# Building a Minibinder for the RelE Toxin, One Substitution at a Time

The target is RelE from Bifidobacterium eulemuris, the toxin half of a toxin-antitoxin pair. The binder is a 69-residue helical minibinder.

Target sequence: MVEVRFTPEFSADLARLSRWRVDYAREVRDVVADFLATDGCVPDSYGPHVLNKPGGCYNGCVEFHMGDDDVLVLYWRGRGFVRMVRICSHAELSACRFGVEWPRGDSANK

Starting binder sequence: GAEELIRKLREARKAGNIEEMVKAAEELKSYYERRGRLDEFPSFIASFLLEPDSKVTDEEFEAVLKVIQ

Here is the predicted structure of the unmutated complex.
Amino acid sequence: MVEVRFTPEFSADLARLSRWRVDYAREVRDVVADFLATDGCVPDSYGPHVLNKPGGCYNGCVEFHMGDDDVLVLYWRGRGFVRMVRICSHAELSACRFGVEWPRGDSANK
Amino acid sequence: GAEELIRKLREARKAGNIEEMVKAAEELKSYYERRGRLDEFPSFIASFLLEPDSKVTDEEFEAVLKVIQ
């Protein structure tokens, strides 16, 4: 088992994600329980890679994504633990600016 | 103290009692707020909801998440 830790930013991100797409928030719960807490990593189907963009925020974190809806999850791999860092969009990560609400493509239209 | 509220929260999860989970979470939020530690509360709730051996239902997950929104 791998200890899993959570930042305040991740917790706020989880809340704002659930307001937009609660199914993605539930998948985060399942990914933590099924993969991160057991293996310290996620399957390749989530597209994991280490952030290393010059000038980028959160370099050193592992980024993985869910589905086609531009939902990125960032975690830090430590020795014997992982720390969940953020859930955000590509635009937010590129800008290093994170809003109070999920950055929408106006999915309220269905 | 916080330990008693945390115990109530975990007992409510074990019992599958959504109403008591939300009540205990709200009381714990107030406890953190009164002590100027409200910034620590979301991390505790995320940890609680995502504990690997916890068995919160989808409804419990959603209800408790609203407390940190």
């Amino acid at each position: 088992m791998v200890e899993v830790r959570f930042t305040p930013e991740f917790s706020a991100d989880l809340a704002r994600l659930s307001r937009w797409r609660v199914d993605y928030a539930r998948e985060v719960r399942d990914v933590v329980a099924d993969f991160l807490a057991t293996d310290g990593c996620v399957p390749d189907s989530y597209g994991p890679h280490v952030l290393n963009k010059p000038g980028g925020c959160y370099n050193g974190c592992v980024e993985f994504h869910m589905g086609d809806d531009d939902v990125l999850v960032l975690y830090w791999r430590g020795r014997g633990f992982v720390r969940m860092v953020r859930i955000c969009s590509h635009a937010e990560l590129s800008a290093c600016r994170f809003g109070v609400e999920w950055p929408r493509g106006d999915s309220a239209n269905k | 103290g916080a330990e008693e509220l945390i115990r109530k929260l975990r007992e409510a999860r074990k019992a599958g009692n959504i109403e008591e989970m939300v009540k205990a979470a709200e009381e714990l939020k107030s406890y953190y707020e009164r002590r100027g530690r409200l910034d620590e509360f979301p991390s505790f709730i995320a940890s609680f909801l995502l504990e690997p051996d916890s068995k919160v239902t989808d409804e419990e997950f959603e209800a408790v998440l609203k407390v940190i929104q």

The site on the target is mostly two helices. One runs past Phe10, Ser11, Leu14, Ala15 and Ser18, the other past Val22, Arg26, Arg29, Val32 and Ala33, with Phe6 on a neighboring strand. It is a greasy surface edged with positive charge. The binder covers it with its helices 3 and 4 and the loop between them.

Everything here is computed: the structures are models, and the outcomes are a model's judgment of the interface, not laboratory measurements. Each trial alters the best design so far, and its substitutions are carried forward only if predicted affinity is higher.

## 1. A46L and L49K

Both substitutions sit on binder helix 3, and together they are expected to make a much weaker binder. Ala46 rests against the target's Phe6 and Ser11, while Leu49 only grazes Arg29. With both changed, the model finds no placement it trusts. Lysine brings positive charge near Arg29, which may contribute, but the pair cannot be separated.

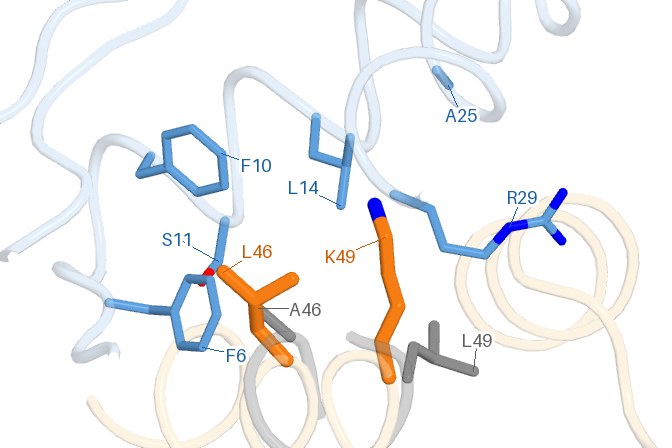
A46L and L49K laid onto the earlier design's pose, with the old side chains gray, the new ones orange and target residues Phe6, Phe10, Ser11, Leu14, Ala25 and Arg29 blue. Each close-up shows one of several predicted models, with close polar atoms joined by dashes; the text goes by what most predictions agree on, which may be fewer bonds.

## 2. D58K

Position 58 is on binder helix 4. Predicted affinity is far lower with this substitution. Asp58 forms salt bridges with the target's Arg26 and Arg29; with lysine there, no reliable pose emerges. The likely reason is charge: lysine would repel the two arginines that aspartate attracts.

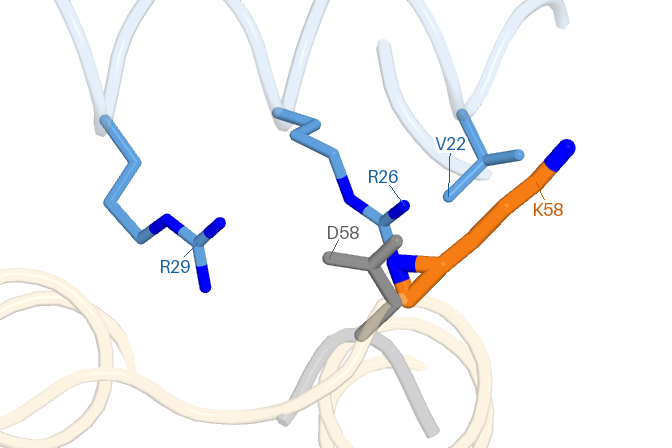
D58K beside target residues Val22, Arg26 and Arg29.

## 3. F61Q

Also on helix 4, this substitution is expected to reduce affinity greatly. Phe61 lies against Leu14, Ala25, Arg26 and Arg29 of the target, and the glutamine version gives no dependable complex. Glutamine is polar and has no aromatic ring, so it probably cannot replace that broad contact.

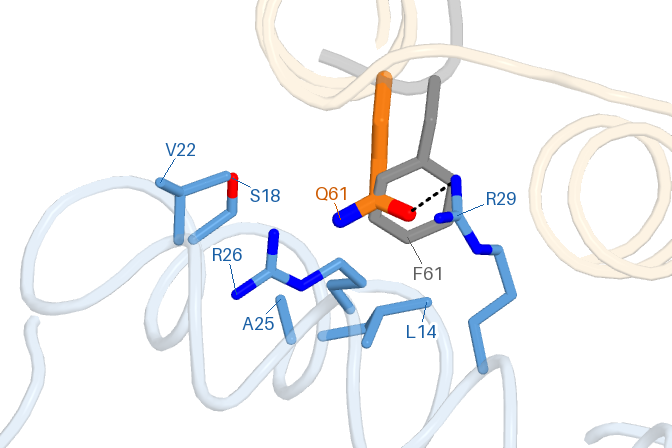
F61Q beside target residues Leu14, Ser18, Val22, Ala25, Arg26 and Arg29.

## 4. L50G

On helix 3, the version with glycine in place of leucine is expected to be a much weaker binder. Leu50 fills space against the target's Phe6, Arg29 and Val32. Glycine has no side chain to do so, which plausibly explains why the model loses confidence in the complex.

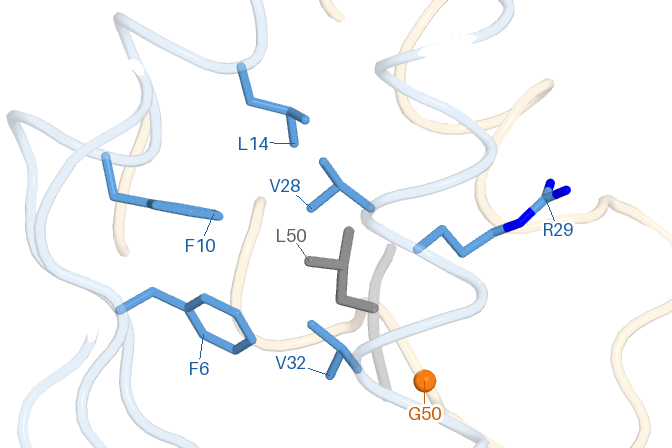
L50G laid onto the earlier design's pose, with target residues Phe6, Phe10, Leu14, Val28, Arg29 and Val32.

## 5. E62Q and L65G

These two helix 4 substitutions together send predicted affinity sharply down. Glu62 touches the target's Val22 and forms a salt bridge with Arg26; Leu65 covers Leu14. The pair removes a negative charge and a greasy side chain, and no trustworthy pose remains. Either loss could matter, and this trial does not say which matters more.

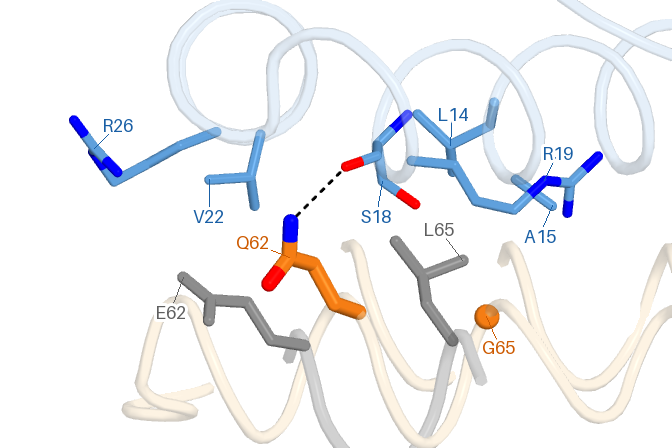
E62Q and L65G beside target residues Leu14, Ala15, Ser18, Arg19, Val22 and Arg26.

## 6. S47P and L50N

A much weaker binder is expected from this helix 3 pair. Ser47 sits against the target's Phe6, and Leu50 against Phe6, Arg29 and Val32. The model cannot place the variant with confidence. Proline tends to disrupt helices and asparagine is polar where leucine was greasy, so both may contribute.

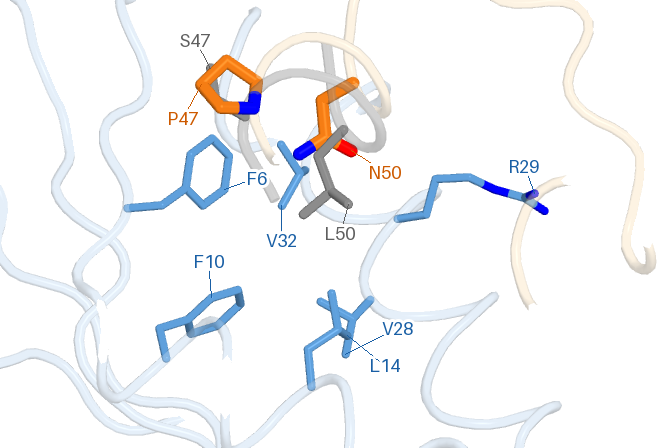
S47P and L50N laid onto the earlier design's pose, with target residues Phe6, Phe10, Leu14, Val28, Arg29 and Val32.

## 7. F61V

This substitution returns to helix 4 with a side chain that is still greasy, but smaller. It is expected to reduce affinity greatly. Phe61's contacts with the target's Leu14, Ala25, Arg26 and Arg29 give way to an uncertain pose. Valine keeps the hydrophobic character but not the size or the ring, which suggests that greasiness alone is not enough here.

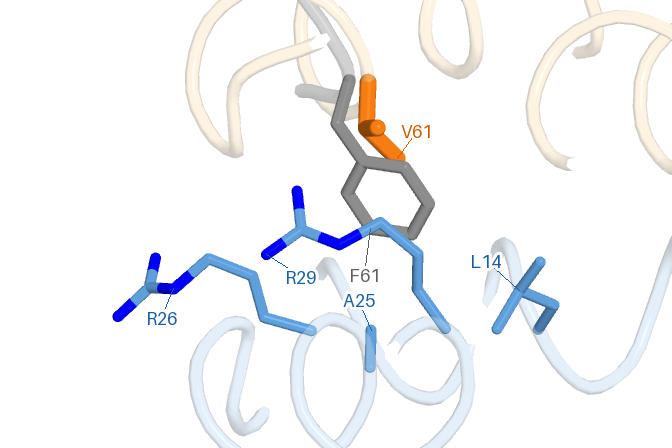
F61V laid onto the earlier design's pose, with target residues Leu14, Ala25, Arg26 and Arg29.

## 8. L49W and F61L

One substitution is on helix 3, the other on helix 4. Predicted affinity is again far lower. Leu49 has little contact with the target beyond a light touch on Arg29, whereas Phe61 covers Leu14, Ala25, Arg26 and Arg29. No firm pose survives. Loss of the aromatic ring at 61 is a plausible cause, though the added bulk of Trp49 could share the blame.

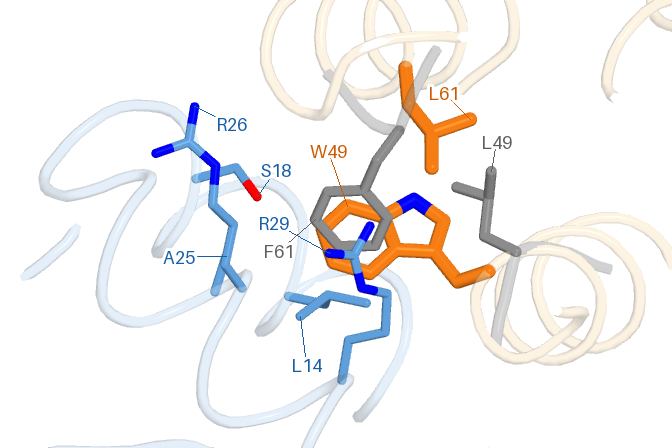
L49W and F61L beside target residues Leu14, Ser18, Ala25, Arg26 and Arg29.

## 9. I68L

Near the end of helix 4, this substitution leaves predicted affinity essentially unchanged, so the best design so far keeps its isoleucine. Ile68 sits on the target's Ser11 and Ala15, and Leu68 does the same. The two side chains are similar in size and equally greasy, which fits the result.

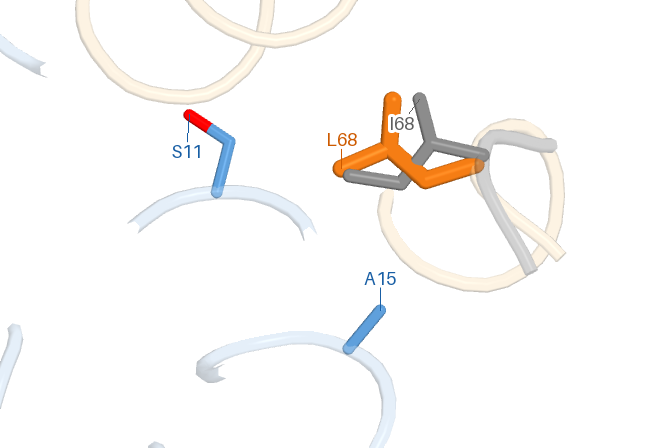
I68L beside target residues Ser11 and Ala15.

## 10. E62D

Here the acid on helix 4 becomes one carbon shorter. The variant is expected to be a far stronger binder and becomes the best design so far. Asp62 keeps the salt bridge with the target's Arg26 but gives up Glu62's contact with Val22.

Other contacts shift too. Leu50 reaches the target's Phe10, Lys55 forms a salt bridge with Asp34, and the backbone of Thr57 hydrogen-bonds to Arg29. In exchange, Pro42 and Ser43 lose hydrogen bonds to Ser11 and Phe6, and Ala46 leaves Phe6. Retained charge suits Arg26, but the contacts do not clearly explain so large a gain.

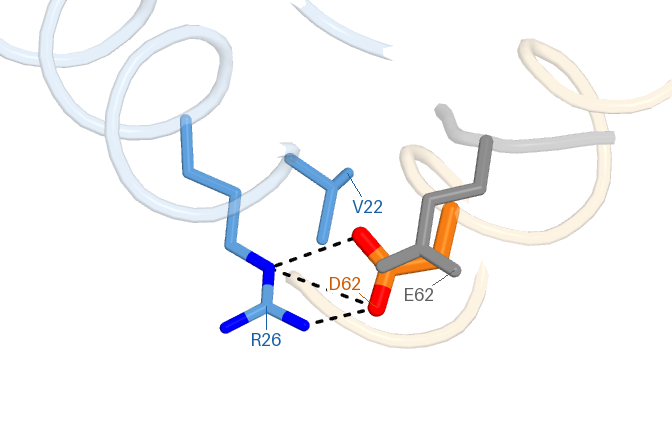
E62D beside target residues Val22 and Arg26.

## 11. L50W

On helix 3, tryptophan replaces leucine, and the result is expected to be a much weaker binder. Trp50 keeps Phe6, Leu14 and Arg29 of the target, loses Phe10, and adds Val32, Ala33 and a hydrogen bond to the backbone of Arg29. That looks like a fair trade, so the contacts do not explain the drop. Tryptophan's bulk may simply fit poorly.

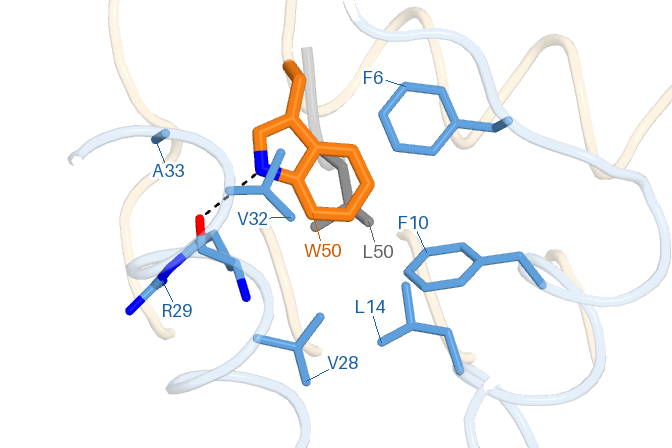
L50W beside target residues Phe6, Phe10, Leu14, Val28, Arg29, Val32 and Ala33.

## 12. R13K and S43V

The first substitution is on helix 1, the second on helix 3. Together they are expected to enhance affinity, and both are carried forward. Neither Arg13 nor Lys13 has a steady contact with the target. Ser43 makes only slight contact with the target's Pro8 and Ser11, while Val43 settles against Phe6 and Pro8. A greasy side chain suits those neighbors, so valine is the likelier contributor, though the pair is not tested apart.

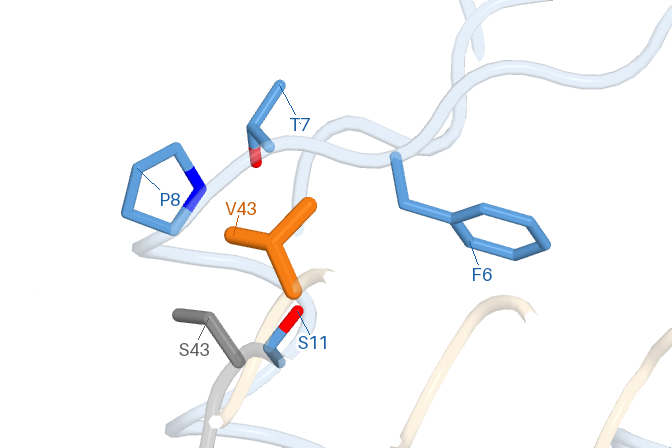
S43V beside target residues Phe6, Thr7, Pro8 and Ser11.

## 13. P52A

Position 52 lies in the loop between helices 3 and 4. With alanine there, predicted affinity is higher, and this becomes the best design so far. Pro52 touches the target's Met1, Ala33 and Ala37; Ala52 keeps only Ala33. Fewer contacts do not account for a gain, and the cause stays open.

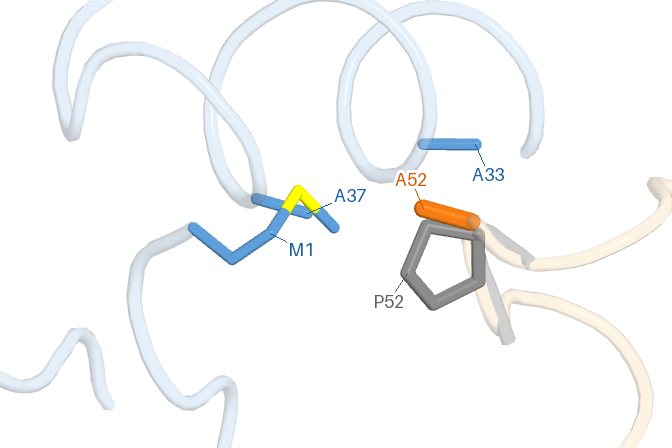
P52A beside target residues Met1, Ala33 and Ala37.

## 14. D62N and L65F

Both substitutions are on helix 4, and together they are expected to reduce affinity greatly. Asn62 still hydrogen-bonds to the target's Arg26, but the salt bridge is gone. Phe65 stays on Ser18 and exchanges Leu14 for Ala15. Losing the negative charge beside an arginine probably hurts, yet the larger side chain at 65 may hurt as well.

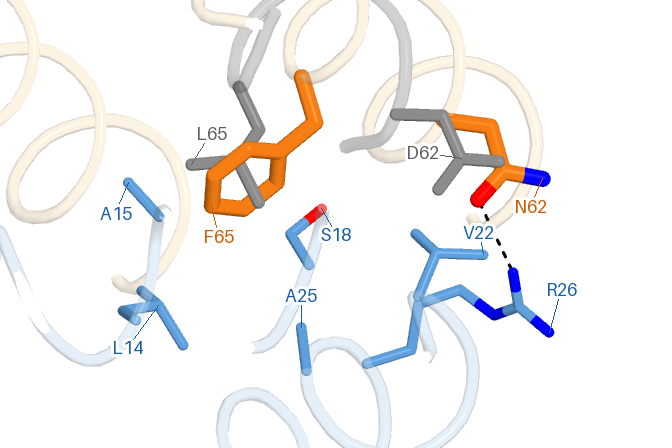
D62N and L65F beside target residues Leu14, Ala15, Ser18, Val22, Ala25 and Arg26.

## 15. F61T

Threonine on helix 4 is expected to make a much weaker binder. Phe61 covers the target's Ala25, Arg26 and Arg29; Thr61 holds only Arg29, now with a hydrogen bond as well. Elsewhere, Val43 loses Phe6 and the backbone of Val56 loses its hydrogen bond to Arg29. One new polar contact seems a poor substitute for the broad aromatic surface.

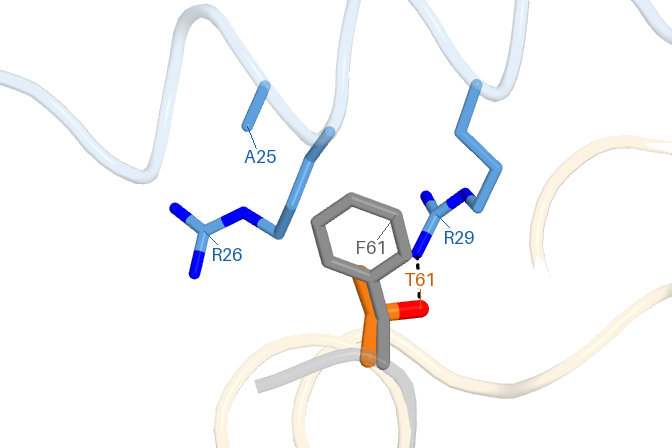
F61T beside target residues Ala25, Arg26 and Arg29.

## 16. A52W and D62W

One tryptophan enters the loop, the other helix 4. Predicted affinity falls steeply. Ala52 rests on the target's Ala33, and Asp62 has its salt bridge with Arg26; the double variant has no pose the model stands behind. Trp62 cannot supply the lost charge, and Trp52 is far bulkier than alanine, so either may be responsible.

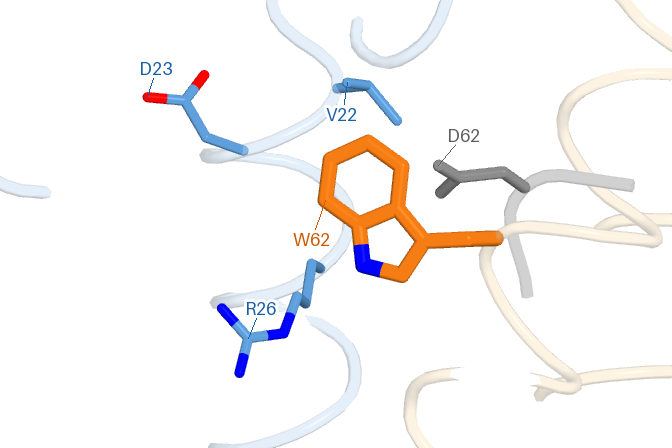
D62W beside target residues Val22, Asp23 and Arg26.

## 17. V43M and L50I

Both helix 3 substitutions swap one greasy side chain for another. The pair is expected to be a weaker binder, by a plain margin rather than a large one. Met43 keeps Phe6 and Pro8 of the target and adds Thr7. Ile50 keeps Phe6, Arg29 and Val32 but loses Phe10. That lost contact may matter, since isoleucine is shaped differently from leucine, but the trial does not isolate it.

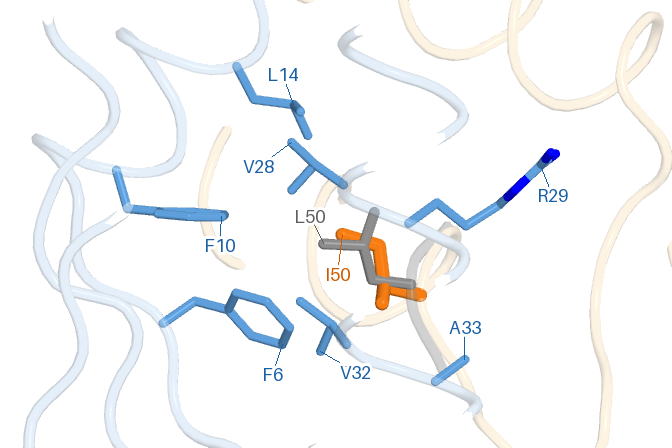
L50I beside target residues Phe6, Phe10, Leu14, Val28, Arg29, Val32 and Ala33.

## 18. I68W

At the end of helix 4, tryptophan is expected to reduce affinity greatly. Ile68 touches the target's Ala15; Trp68 touches Ser11, Leu14 and Ala15. Meanwhile Val43 loses Phe6 and Leu65 loses Leu14. The large ring may be crowding its neighbors, so that more contact at one position costs contact at others.

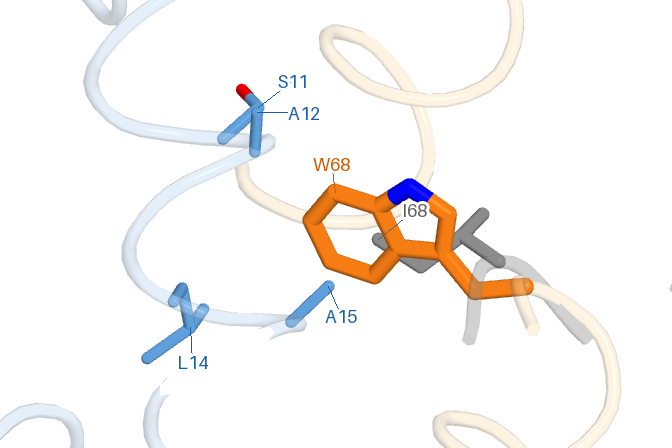
I68W beside target residues Ser11, Ala12, Leu14 and Ala15.

## The best design overall

The best design is the one from trial 13. It carries R13K, S43V, P52A and E62D, and its predicted affinity is far higher than that of the starting design.

Final binder sequence: GAEELIRKLREAKKAGNIEEMVKAAEELKSYYERRGRLDEFPVFIASFLLEADSKVTDEEFDAVLKVIQ

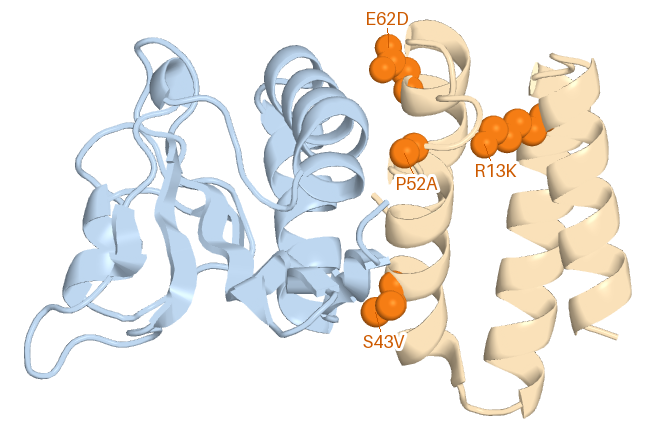
The whole final complex, target pale blue and binder pale orange, with the side chains that differ from the start as orange spheres.

## What this target wants from a binder

The predictions favor a greasy core framed by negative charge. At binder position 61, facing the target's Ala25, Arg26 and Arg29, they favor phenylalanine: glutamine, valine and threonine each do much worse alone, and leucine does so alongside another substitution. At position 50, against Phe6, Phe10, Arg29 and Val32, they favor leucine. Glycine is too little and tryptophan apparently too much, while asparagine and isoleucine also do worse, though only in pairs.

Near the target's Arg26 and Arg29, the predictions favor acids. Lysine at 58 is strongly disfavored, and aspartate at 62 is preferred to glutamate. Every uncharged residue tried at 62 does badly, but always with a partner substitution. The binder's Lys55 pairs with the target's Asp30 and Asp34 in the final model, an untested but sensible match of charges.

Around the edges, the predictions lean toward modest side chains. Position 68 accepts isoleucine or leucine but not tryptophan. Position 65 appears to want leucine, and position 43 valine beside Phe6 and Pro8, with both readings resting on paired substitutions. Alanine is favored over proline at 52, for reasons the contacts do not show. What the predictions advise against, then, is positive charge facing the arginines, polar or undersized residues in the core, and the assumption that a larger side chain with more contacts will raise predicted affinity.